# A nanobody on the Val96 loop and neighbouring strand of a bacterial Nudix hydrolase domain

## The starting design and how it sat

The target was a Nudix hydrolase domain-containing protein from Bacteria, a member of a family known for cleaving nucleoside diphosphates linked to other groups. The binder was a nanobody, a single antibody domain that makes most of its contacts through three loops, CDR1, CDR2 and CDR3. Residues of both chains are numbered sequentially along the sequences shown.

Target sequence: MTPRVSCVFVCHDGGGEILLAKRSVRARDEPGTWDTGAGALEFGETFEQAVTREVGEEYGTAAHAIELLGVRNVLRPGSHWVALVFSVRVERAAVVNGEPHKFDELGWFRLDALPHPLHSQLPASLALLSRPAQG

Starting binder sequence: EVQLVESGGGTVQPGGSLRLSCEVSGTKLDIKNMGWDRQAPGKQRELVATIKPDPDAKYADSVKGRFAISRDKDKNTVYLEMNNLKPEDTAVYYCDVQFKKDGSTTYKNSWGQGTQVTVSS

Here is the predicted structure of the unmutated complex.
Amino acid sequence: MTPRVSCVFVCHDGGGEILLAKRSVRARDEPGTWDTGAGALEFGETFEQAVTREVGEEYGTAAHAIELLGVRNVLRPGSHWVALVFSVRVERAAVVNGEPHKFDELGWFRLDALPHPLHSQLPASLALLSRPAQG
Amino acid sequence: EVQLVESGGGTVQPGGSLRLSCEVSGTKLDIKNMGWDRQAPGKQRELVATIKPDPDAKYADSVKGRFAISRDKDKNTVYLEMNNLKPEDTAVYYCDVQFKKDGSTTYKNSWGQGTQVTVSS
Repeated sequence: MTPRVSCVFVCHDGGGEILLAKRSVRARDEPGTWDTGAGALEFGETFEQAVTREVGEEYGTAAHAIELLGVRNVLRPGSHWVALVFSVRVERAAVVNGEPHKFDELGWFRLDALPHPLHSQLPASLALLSRPAQG
Repeated sequence: EVQLVESGGGTVQPGGSLRLSCEVSGTKLDIKNMGWDRQAPGKQRELVATIKPDPDAKYADSVKGRFAISRDKDKNTVYLEMNNLKPEDTAVYYCDVQFKKDGSTTYKNSWGQGTQVTVSS
């Protein structure tokens, strides 16, 4: 088994709120928790292509201003993911739940008023938003 | 309370057609996305088709060209027209609706109880 690559996208409205989705009660892992969107990098995709595809699949909208915030090496029992975490601007009015079998609820939240419970990995992803934007 | 009433399931021969419908009722709903998922025995639930309020439709690759989703905005009803049905289309089909209740800050999805579609000789 080799490590897999995940593109994690923290979508925002440019006005101080981020988009989170409540994982389905049928999810195998951490059901009912709030998290960002994410998807596996596919063979032959650039990071921008992968993020654009996944935002379109999960939220039904275009992705803009895609910026890499950081990389996380995520090891769990039976899995190993290299998570690339991106900031992504989306048009708030255009967002829909494009994968209702995976997500029970979507919402917009300020970083100081997050919903509960959070997915175990979400705090680490959001911590990358507070880092200075140094190349 | 939100209620979803699915109808139109049944048993058909390979190559046959069925039309599913799902009527959504409840108090003061702001309905956004509507759609259909399915679950075959022993399989995970999968997305079949969705339709936005701007009637943009999306389909799973396995049903493109054979299934057509549509919605009636006035009746809060979504339809799935299924043509050229194959044995692999056999599943329980679930209506799903994304809605926002008055005063809510989030959009939720609700599911119907499902309607069985069986494609067999």

The complexes described here were predicted structures, and whether one variant bound better than another was likewise computed from its modelled interface; nothing was measured in the laboratory.

In the starting model the nanobody sat on the target's loop around Val96 and Asn97, the strand from Asp104 to Phe109, and the turn at Pro100 and His101. In CDR1, the binder's Lys32 and Asn33 lay against the target's Val96, and their side chains hydrogen-bonded to the backbone of Val95 and Asn97 respectively. In CDR2, Lys52 and Lys58 reached the backbone of the target's Gly60 and Gly56. CDR3 did the most: Gln98 held Asn97, Thr106 and Lys108 met Glu105, and Tyr107 and Asn109 paired backbone to backbone with Leu106 and Asp104. The binder's framework residues Arg45, Leu47 and Trp111 covered His101 and Pro100.

## The end of CDR3, with CDR1 and CDR2 beside it

The first variant joined A57I in CDR2 to K108R in CDR3. Ala57 had no steady contact with the target, while Lys108 lay against the target's Glu105. Predicted binding was reduced, and the starting design remained the best design so far. The model did not settle on a reliable pose, so no new contacts could be read. Arginine kept the positive charge facing Glu105, so lost charge could not be the cause; the greater bulk of both new side chains may have been.

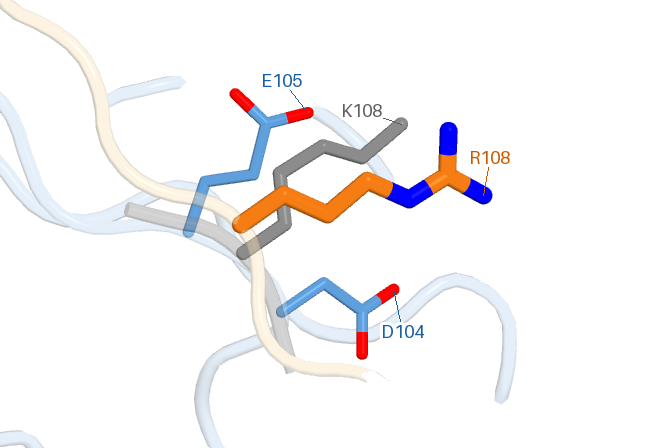
Close-up of K108R near the target's Asp104 and Glu105, with the old side chain in gray, the new one in orange and the target's residues in blue. Only one of the repeated predictions is pictured each time, with dashes for its possible hydrogen bonds; only those that persist from model to model count as bonds in the text.

The next variant combined K32R in CDR1 with N109D in CDR3. Lys32 hydrogen-bonded to the backbone of the target's Val95 and lay on Val96. Asn109 bonded to and packed against the target's Asn97, and its backbone paired with that of Asp104. This variant was predicted to bind much more weakly and was set aside. Its placement on the target was too uncertain to interpret. A plausible reason was charge: Asp109 put a negative side chain close to the target's own Asp104.

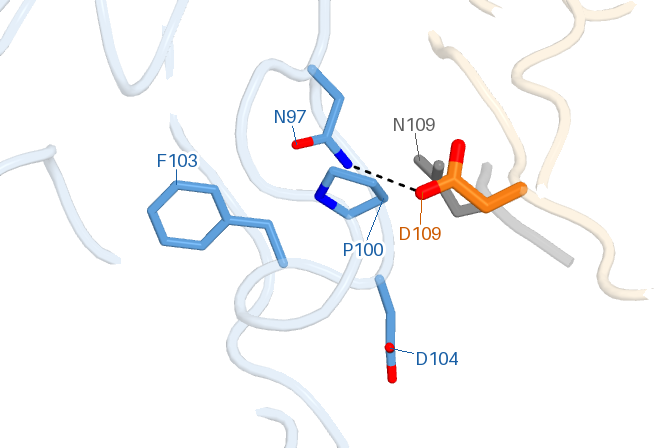
Close-up of N109D with the target's Asn97, Pro100, Phe103 and Asp104.

K108R then appeared with N109H. The two original residues were the same Lys108 on the target's Glu105 and Asn109 between Asn97 and Asp104. The pair was predicted to be strongly deleterious, leaving the best design so far unchanged. Again no dependable contacts emerged. Histidine is larger than asparagine, and may have fitted less easily at position 109, though the arginine swap could have contributed.

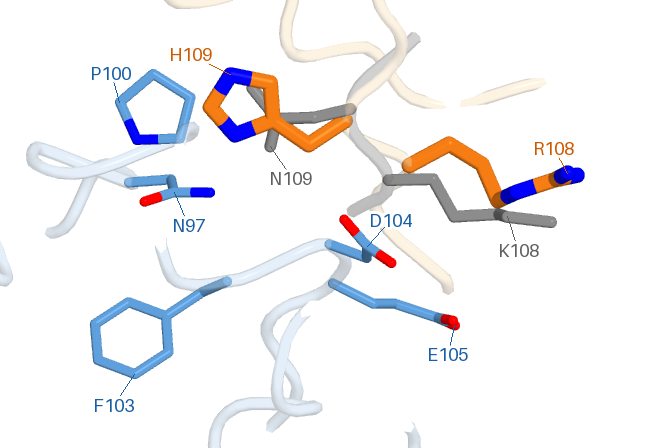
Close-up of N109H and K108R, laid onto the earlier design's pose, with the target's Asn97, Pro100, Phe103, Asp104 and Glu105.

Three CDR3 swaps followed in one variant: D102P, Y107F and K108R. Asp102 had no steady target contact, Tyr107 was recorded only as pairing through its backbone with the target's Leu106, and Lys108 lay on Glu105. The outcome was a predicted loss, and none of the three was kept. With the pose unresolved, the swaps could not be told apart. Proline restricts a backbone, so P102 may have disturbed the loop that presents its neighbours.

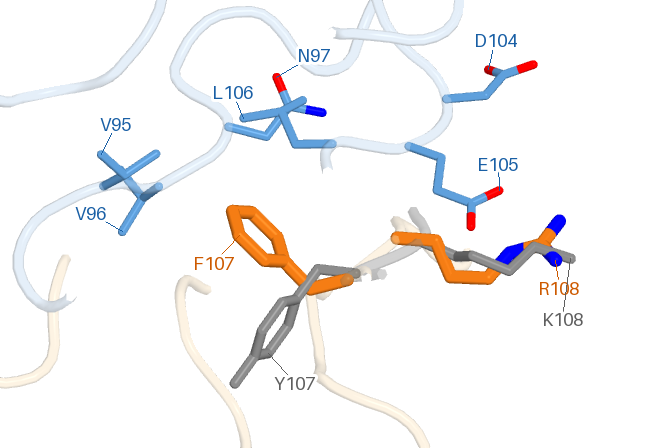
Close-up of Y107F and K108R with the target's Val95, Val96, Asn97, Asp104, Glu105 and Leu106.

The next variant paired P53A in CDR2 with N109V in CDR3. Pro53 made no steady contact; Asn109 had its side-chain bond to the target's Asn97 and its backbone pairing with Asp104. This variant was predicted to bind much more tightly, and both swaps were carried forward. Val109 lay on the target's Pro100 and kept the backbone pairing, although the bond to Asn97 was gone and Gln98 no longer packed on Val96. Ala53 still touched nothing steadily. The likely gain was a nonpolar side chain against nonpolar proline, but P53A was never separated from it.

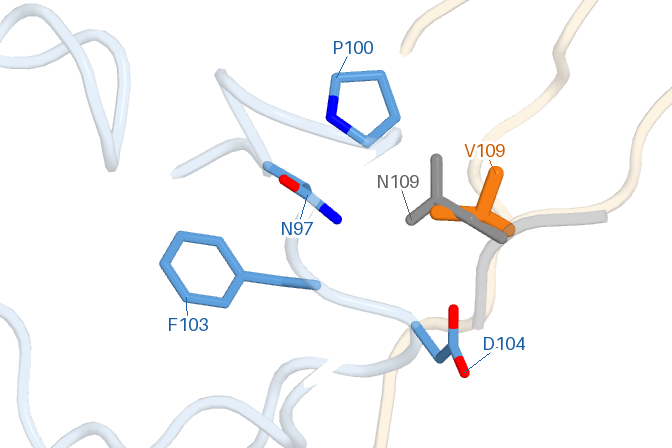
Close-up of N109V with the target's Asn97, Pro100, Phe103 and Asp104.

## Thr106, Phe109 of the target, and the CDR1 face

On this new background, T106V was combined with K108R. Thr106 hydrogen-bonded to the target's Glu105 and packed against Glu105, Leu106 and Gly107; Lys108 also rested on Glu105. Predicted binding was greatly reduced, and the best design so far stood. No trustworthy arrangement was available for comparison. Valine has no hydroxyl group, so losing the bond to Glu105 was a reasonable suspect.

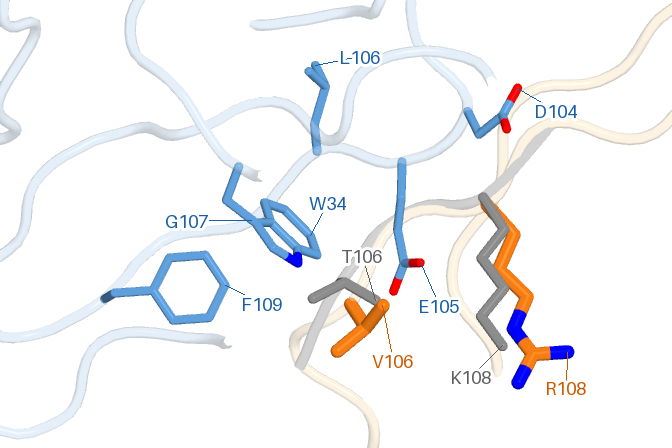
Close-up of T106V and K108R, laid onto the earlier design's pose, with the target's Trp34, Asp104, Glu105, Leu106, Gly107 and Phe109.

A variant with K32I, N33A and Y107F changed two CDR1 residues and one in CDR3. Lys32 now bonded to the backbone of the target's Ala93 and Val95 and lay on Val96; Asn33 also lay on Val96; Tyr107 paired through its backbone with Leu106. Predicted binding improved, and all three swaps entered the best design so far. Ile32 and Ala33 made only light contact with the Val96 region, whereas Phe107 packed on both Val96 and Leu106 and kept its backbone pairing. The nonpolar ring against these nonpolar residues may have outweighed the lost lysine bonds, but the share of each swap remained unknown.

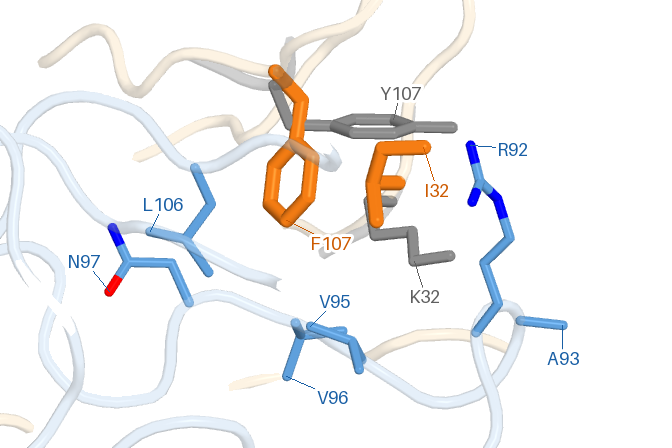
Close-up of Y107F and K32I with the target's Arg92, Ala93, Val95, Val96, Asn97 and Leu106.

T105F and V109M came next, both in CDR3. Thr105 grazed the target's Gly107 and Trp108, and Val109 packed on Asn97 and Pro100 while pairing with Asp104. The combination was predicted to be severely deleterious and was not kept. The modelled pose was unsettled. Both replacements were larger than the residues they displaced, which may have strained a close fit; methionine's nonpolar character alone was evidently not enough.

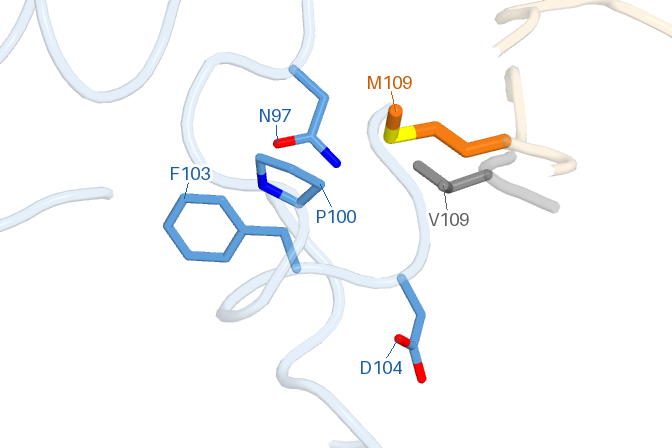
Close-up of V109M with the target's Asn97, Pro100, Phe103 and Asp104.

In the following variant, A57I accompanied T106V. Ala57 still touched nothing steadily, while Thr106 bonded to the target's Glu105 and packed on Glu105, Leu106, Gly107 and Phe109. The variant was predicted to bind more weakly, so neither swap was retained. This time the contacts were readable: Ile57 remained without a steady partner, and Val106 kept Glu105 and Phe109 but lost the rest. Thr105 gained a backbone pairing with the target's Trp108 and a side-chain bond to its backbone, without rescuing the prediction. The missing hydroxyl at 106 was the likeliest cause.

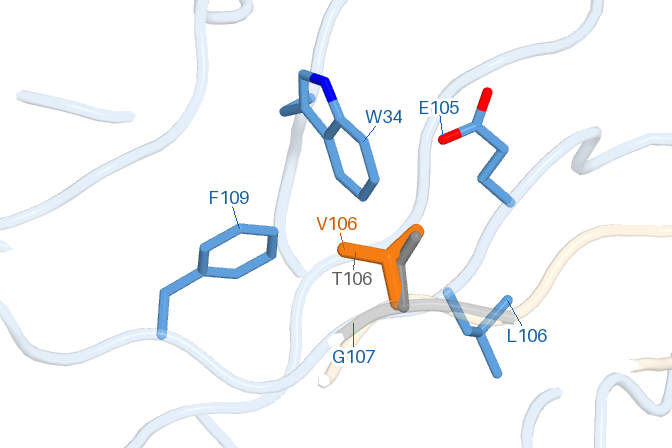
Close-up of T106V with the target's Trp34, Glu105, Leu106, Gly107 and Phe109.

T106V was also combined with K52N in CDR2. Lys52 hydrogen-bonded to the backbone of the target's Ala94 and packed on Val96; Thr106 held the same contacts as before. The result was a predicted loss, and the best design so far did not change. Asn52 merely skimmed Val96, and Val106 kept only Glu105 and Phe109. Ile32 packed on Val96, Phe107 on Val95, and Thr105 paired with Trp108, yet these gains did not compensate. Two side-chain hydrogen bonds had disappeared, a probable reason for the loss.

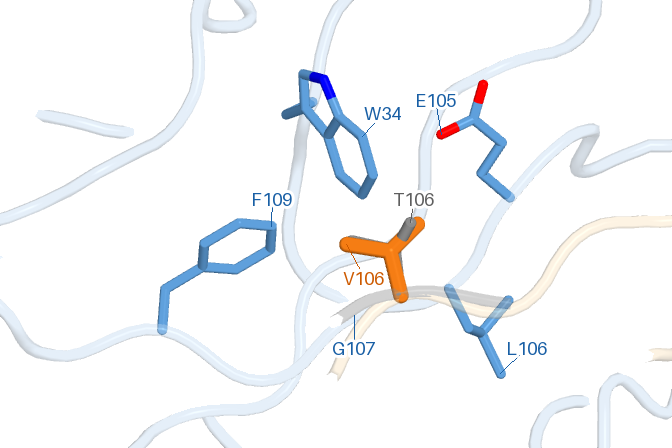
Close-up of T106V with the target's Trp34, Glu105, Leu106, Gly107 and Phe109, from the variant that also carried K52N.

## CDR1 and CDR2 away from the contact surface, and Gln98

The variant with L29I in CDR1 and P55G in CDR2 altered two residues that had no steady contact with the target. It was predicted to be beneficial, and both swaps were carried forward. Neither Ile29 nor Gly55 made a direct contact, but Lys52 gained a side-chain hydrogen bond to the backbone of the target's Gly60. That bond may have helped; how the swaps produced it was not explained by the contacts.

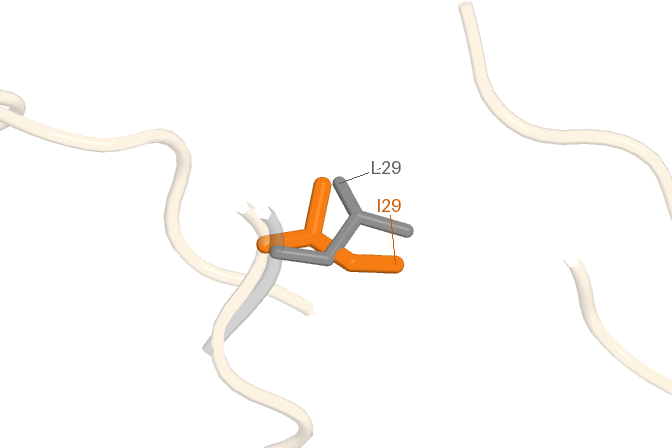
Close-up of L29I, with no target residue close enough to be drawn.

Q98N and V109Y were then brought together in CDR3. Gln98 bonded to the backbone of the target's Asn97 and packed on it, and Val109 lay on Asn97 and Pro100 while pairing with Asp104. This variant was predicted to bind far more weakly and was dropped. No clear pose was obtained. Asparagine is shorter than glutamine and tyrosine much larger than valine, so a poorer fit was plausible at either position.

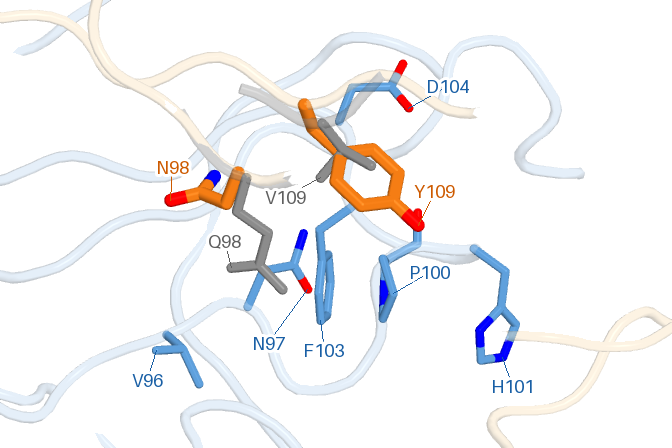
Close-up of V109Y and Q98N, laid onto the earlier design's pose, with the target's Val96, Asn97, Pro100, His101, Phe103 and Asp104.

## Around Val96 and Pro100

A33V was paired with D96I. Ala33 packed on the target's Val96, and Asp96 on Pro100. Predicted binding was reduced, and the earlier residues stayed. Val33 and Ile96 touched the same target residues as before, but Leu47 lost Pro100 and Lys52 lost its bonds to the backbone of Gly60 and Ala94. The added bulk may have shifted the binder slightly, at the expense of these neighbours.

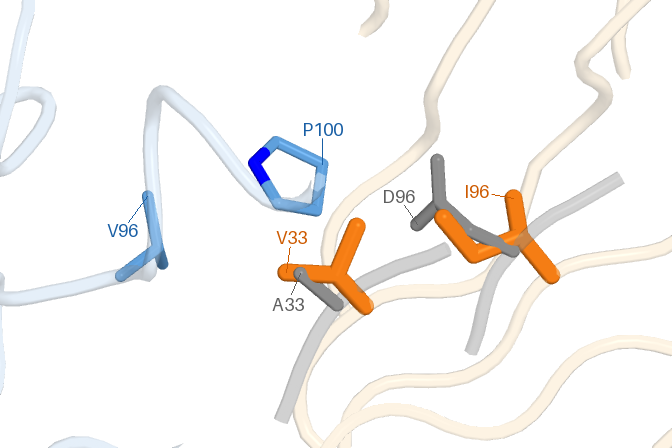
Close-up of A33V and D96I with the target's Val96 and Pro100.

A33F, K52L and F107M formed the next variant. All three original residues packed on the target's Val96; Lys52 also bonded to the backbone of Gly60 and Ala94, and Phe107 packed on and paired with Leu106. The variant was predicted to be strongly deleterious, and the best design so far was kept. Its position on the target was poorly defined. Leucine cannot form lysine's hydrogen bonds, which probably mattered, though the other two swaps could not be excluded.

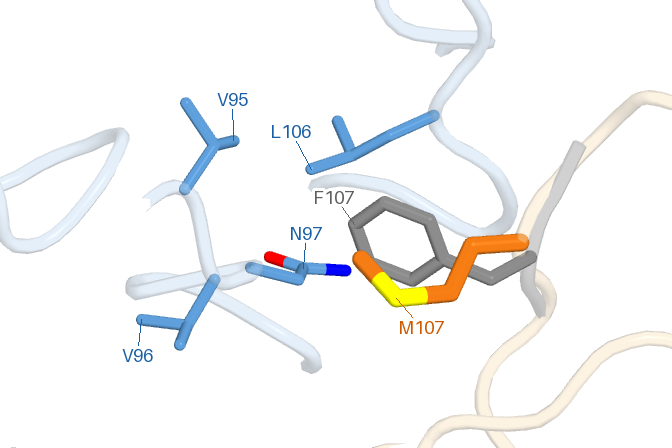
Close-up of F107M with the target's Val95, Val96, Asn97 and Leu106.

K52L returned with F107V. The original Lys52 and Phe107 made the contacts just described. The pair gave a predicted loss and went no further. Leu52 still lay on Val96 but had no hydrogen bonds; Val107 kept the backbone pairing with Leu106 but no side-chain packing; Ala33 lost Val96. The smaller, non-aromatic side chain at 107 and the missing lysine bonds were both likely contributors.

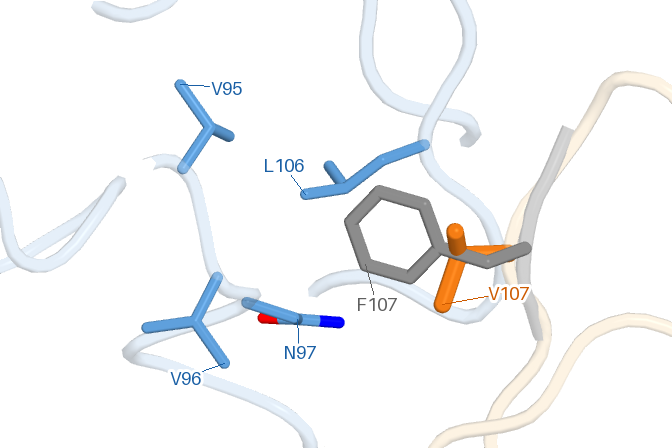
Close-up of F107V with the target's Val95, Val96, Asn97 and Leu106.

A33M, T106P and F107K were combined next. Ala33 lay on the target's Val96, Thr106 bonded to Glu105 and packed along the strand to Phe109, and Phe107 covered Val96 and Leu106. Predicted binding was sharply reduced, and none of the swaps survived. The interface could not be modelled with assurance. A charged lysine was probably a poor match for nonpolar Val96 and Leu106, while proline also removed threonine's hydroxyl.

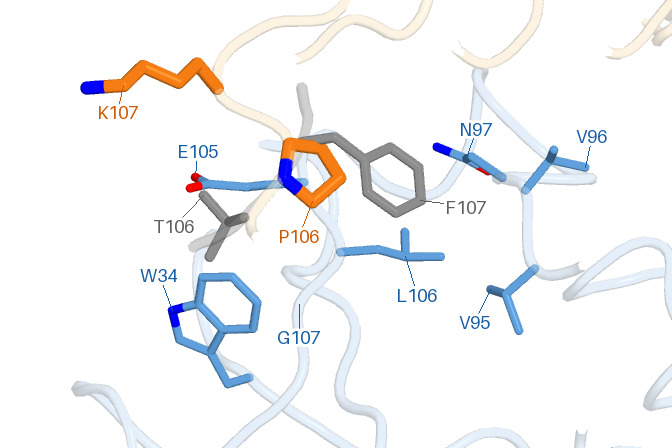
Close-up of F107K and T106P, laid onto the earlier design's pose, with the target's Trp34, Val95, Val96, Asn97, Glu105, Leu106 and Gly107.

Another triple variant carried K52W, T106K and F107L, at positions whose original contacts were those already given. It was predicted to bind much more weakly, and the best design so far held. Lys106 formed a salt bridge with the target's Glu105, and Leu107 kept all of Phe107's listed contacts. Trp52 stayed on Val96 but lost both backbone bonds, and Ala33 lost Val96. Those losses may have contributed, but the contacts did not fully account for so large a drop.

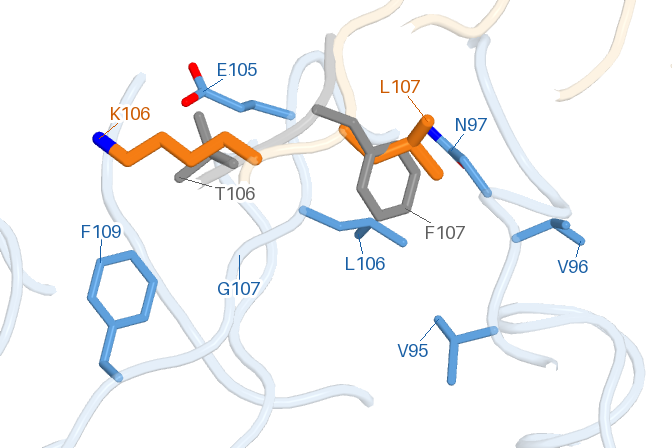
Close-up of F107L and T106K with the target's Val95, Val96, Asn97, Glu105, Leu106, Gly107 and Phe109.

The last variant joined A33G to D96G. Ala33 lay on the target's Val96 and Asp96 on Pro100. The prediction was a large loss, so both original residues remained. Neither glycine made a steady contact, and Arg45 lost His101. Glycine has no side chain to offer, which fits the loss of packing at both places.

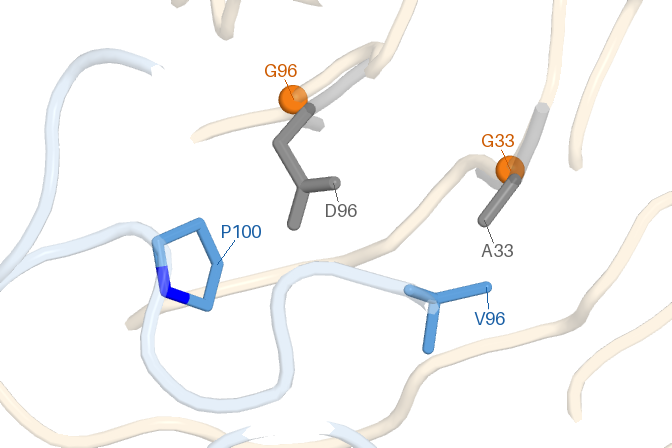
Close-up of A33G and D96G with the target's Val96 and Pro100.

## The complex as a whole

The overall best was therefore the design reached with L29I and P55G. Relative to the start it carried K32I, N33A, Y107F, P53A and N109V as well, and it was predicted to bind much more tightly.

Final binder sequence: EVQLVESGGGTVQPGGSLRLSCEVSGTKIDIIAMGWDRQAPGKQRELVATIKADGDAKYADSVKGRFAISRDKDKNTVYLEMNNLKPEDTAVYYCDVQFKKDGSTTFKVSWGQGTQVTVSS

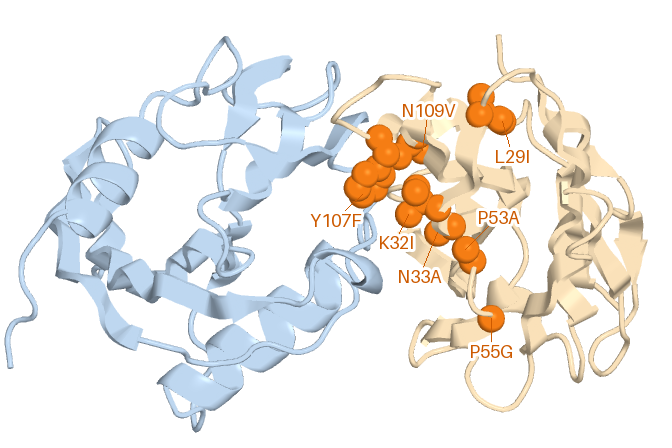
The whole final complex, with the target in pale blue, the binder in pale orange and the side chains that differ from the start as orange spheres.

## What this target wants from a binder

The predictions favored a CDR3 that runs along the target's strand from Asp104 to Phe109. At position 109 they favored compact, nonpolar valine on Pro100; acidic, histidine, methionine and tyrosine replacements all came in weaker variants, though always with another swap. At 107 they favored phenylalanine, whose ring covered Val96 and Leu106. Y107F itself appeared in one weaker and one stronger variant, so its value depended on its company or background. Leucine, methionine, valine and lysine there appeared only in weaker combinations.

At 106 the predictions favored threonine, small and able to hydrogen-bond to Glu105. Valine was in three weaker variants with different partners, and even lysine's salt bridge did not bring a gain. Lysine was favored at 108: arginine occurred only in weaker variants, never alone. Gln98, reaching the backbone of Asn97, was best left in place on the evidence of one combined variant.

Around Val96, a small alanine was favored at position 33, with glycine too little and valine, methionine or phenylalanine possibly too much. Lysine was favored at 52, where it could pack on Val96 and hydrogen-bond to the backbone of Gly60 and Ala94; asparagine, leucine and tryptophan each lost at least some of this where contacts could be read. Asp96 on Pro100 was also favored over isoleucine or glycine, again only from combined swaps.

The general advice is to match the nonpolar patches at Val96, Leu106 and Pro100 with nonpolar side chains of the right size, to keep the polar groups that meet Glu105 and the exposed backbone, and to avoid adding bulk or negative charge close to Asp104. Residues without direct contacts, such as 29, 53 and 55, should not be dismissed: swaps there accompanied predicted gains, for reasons the contacts left open.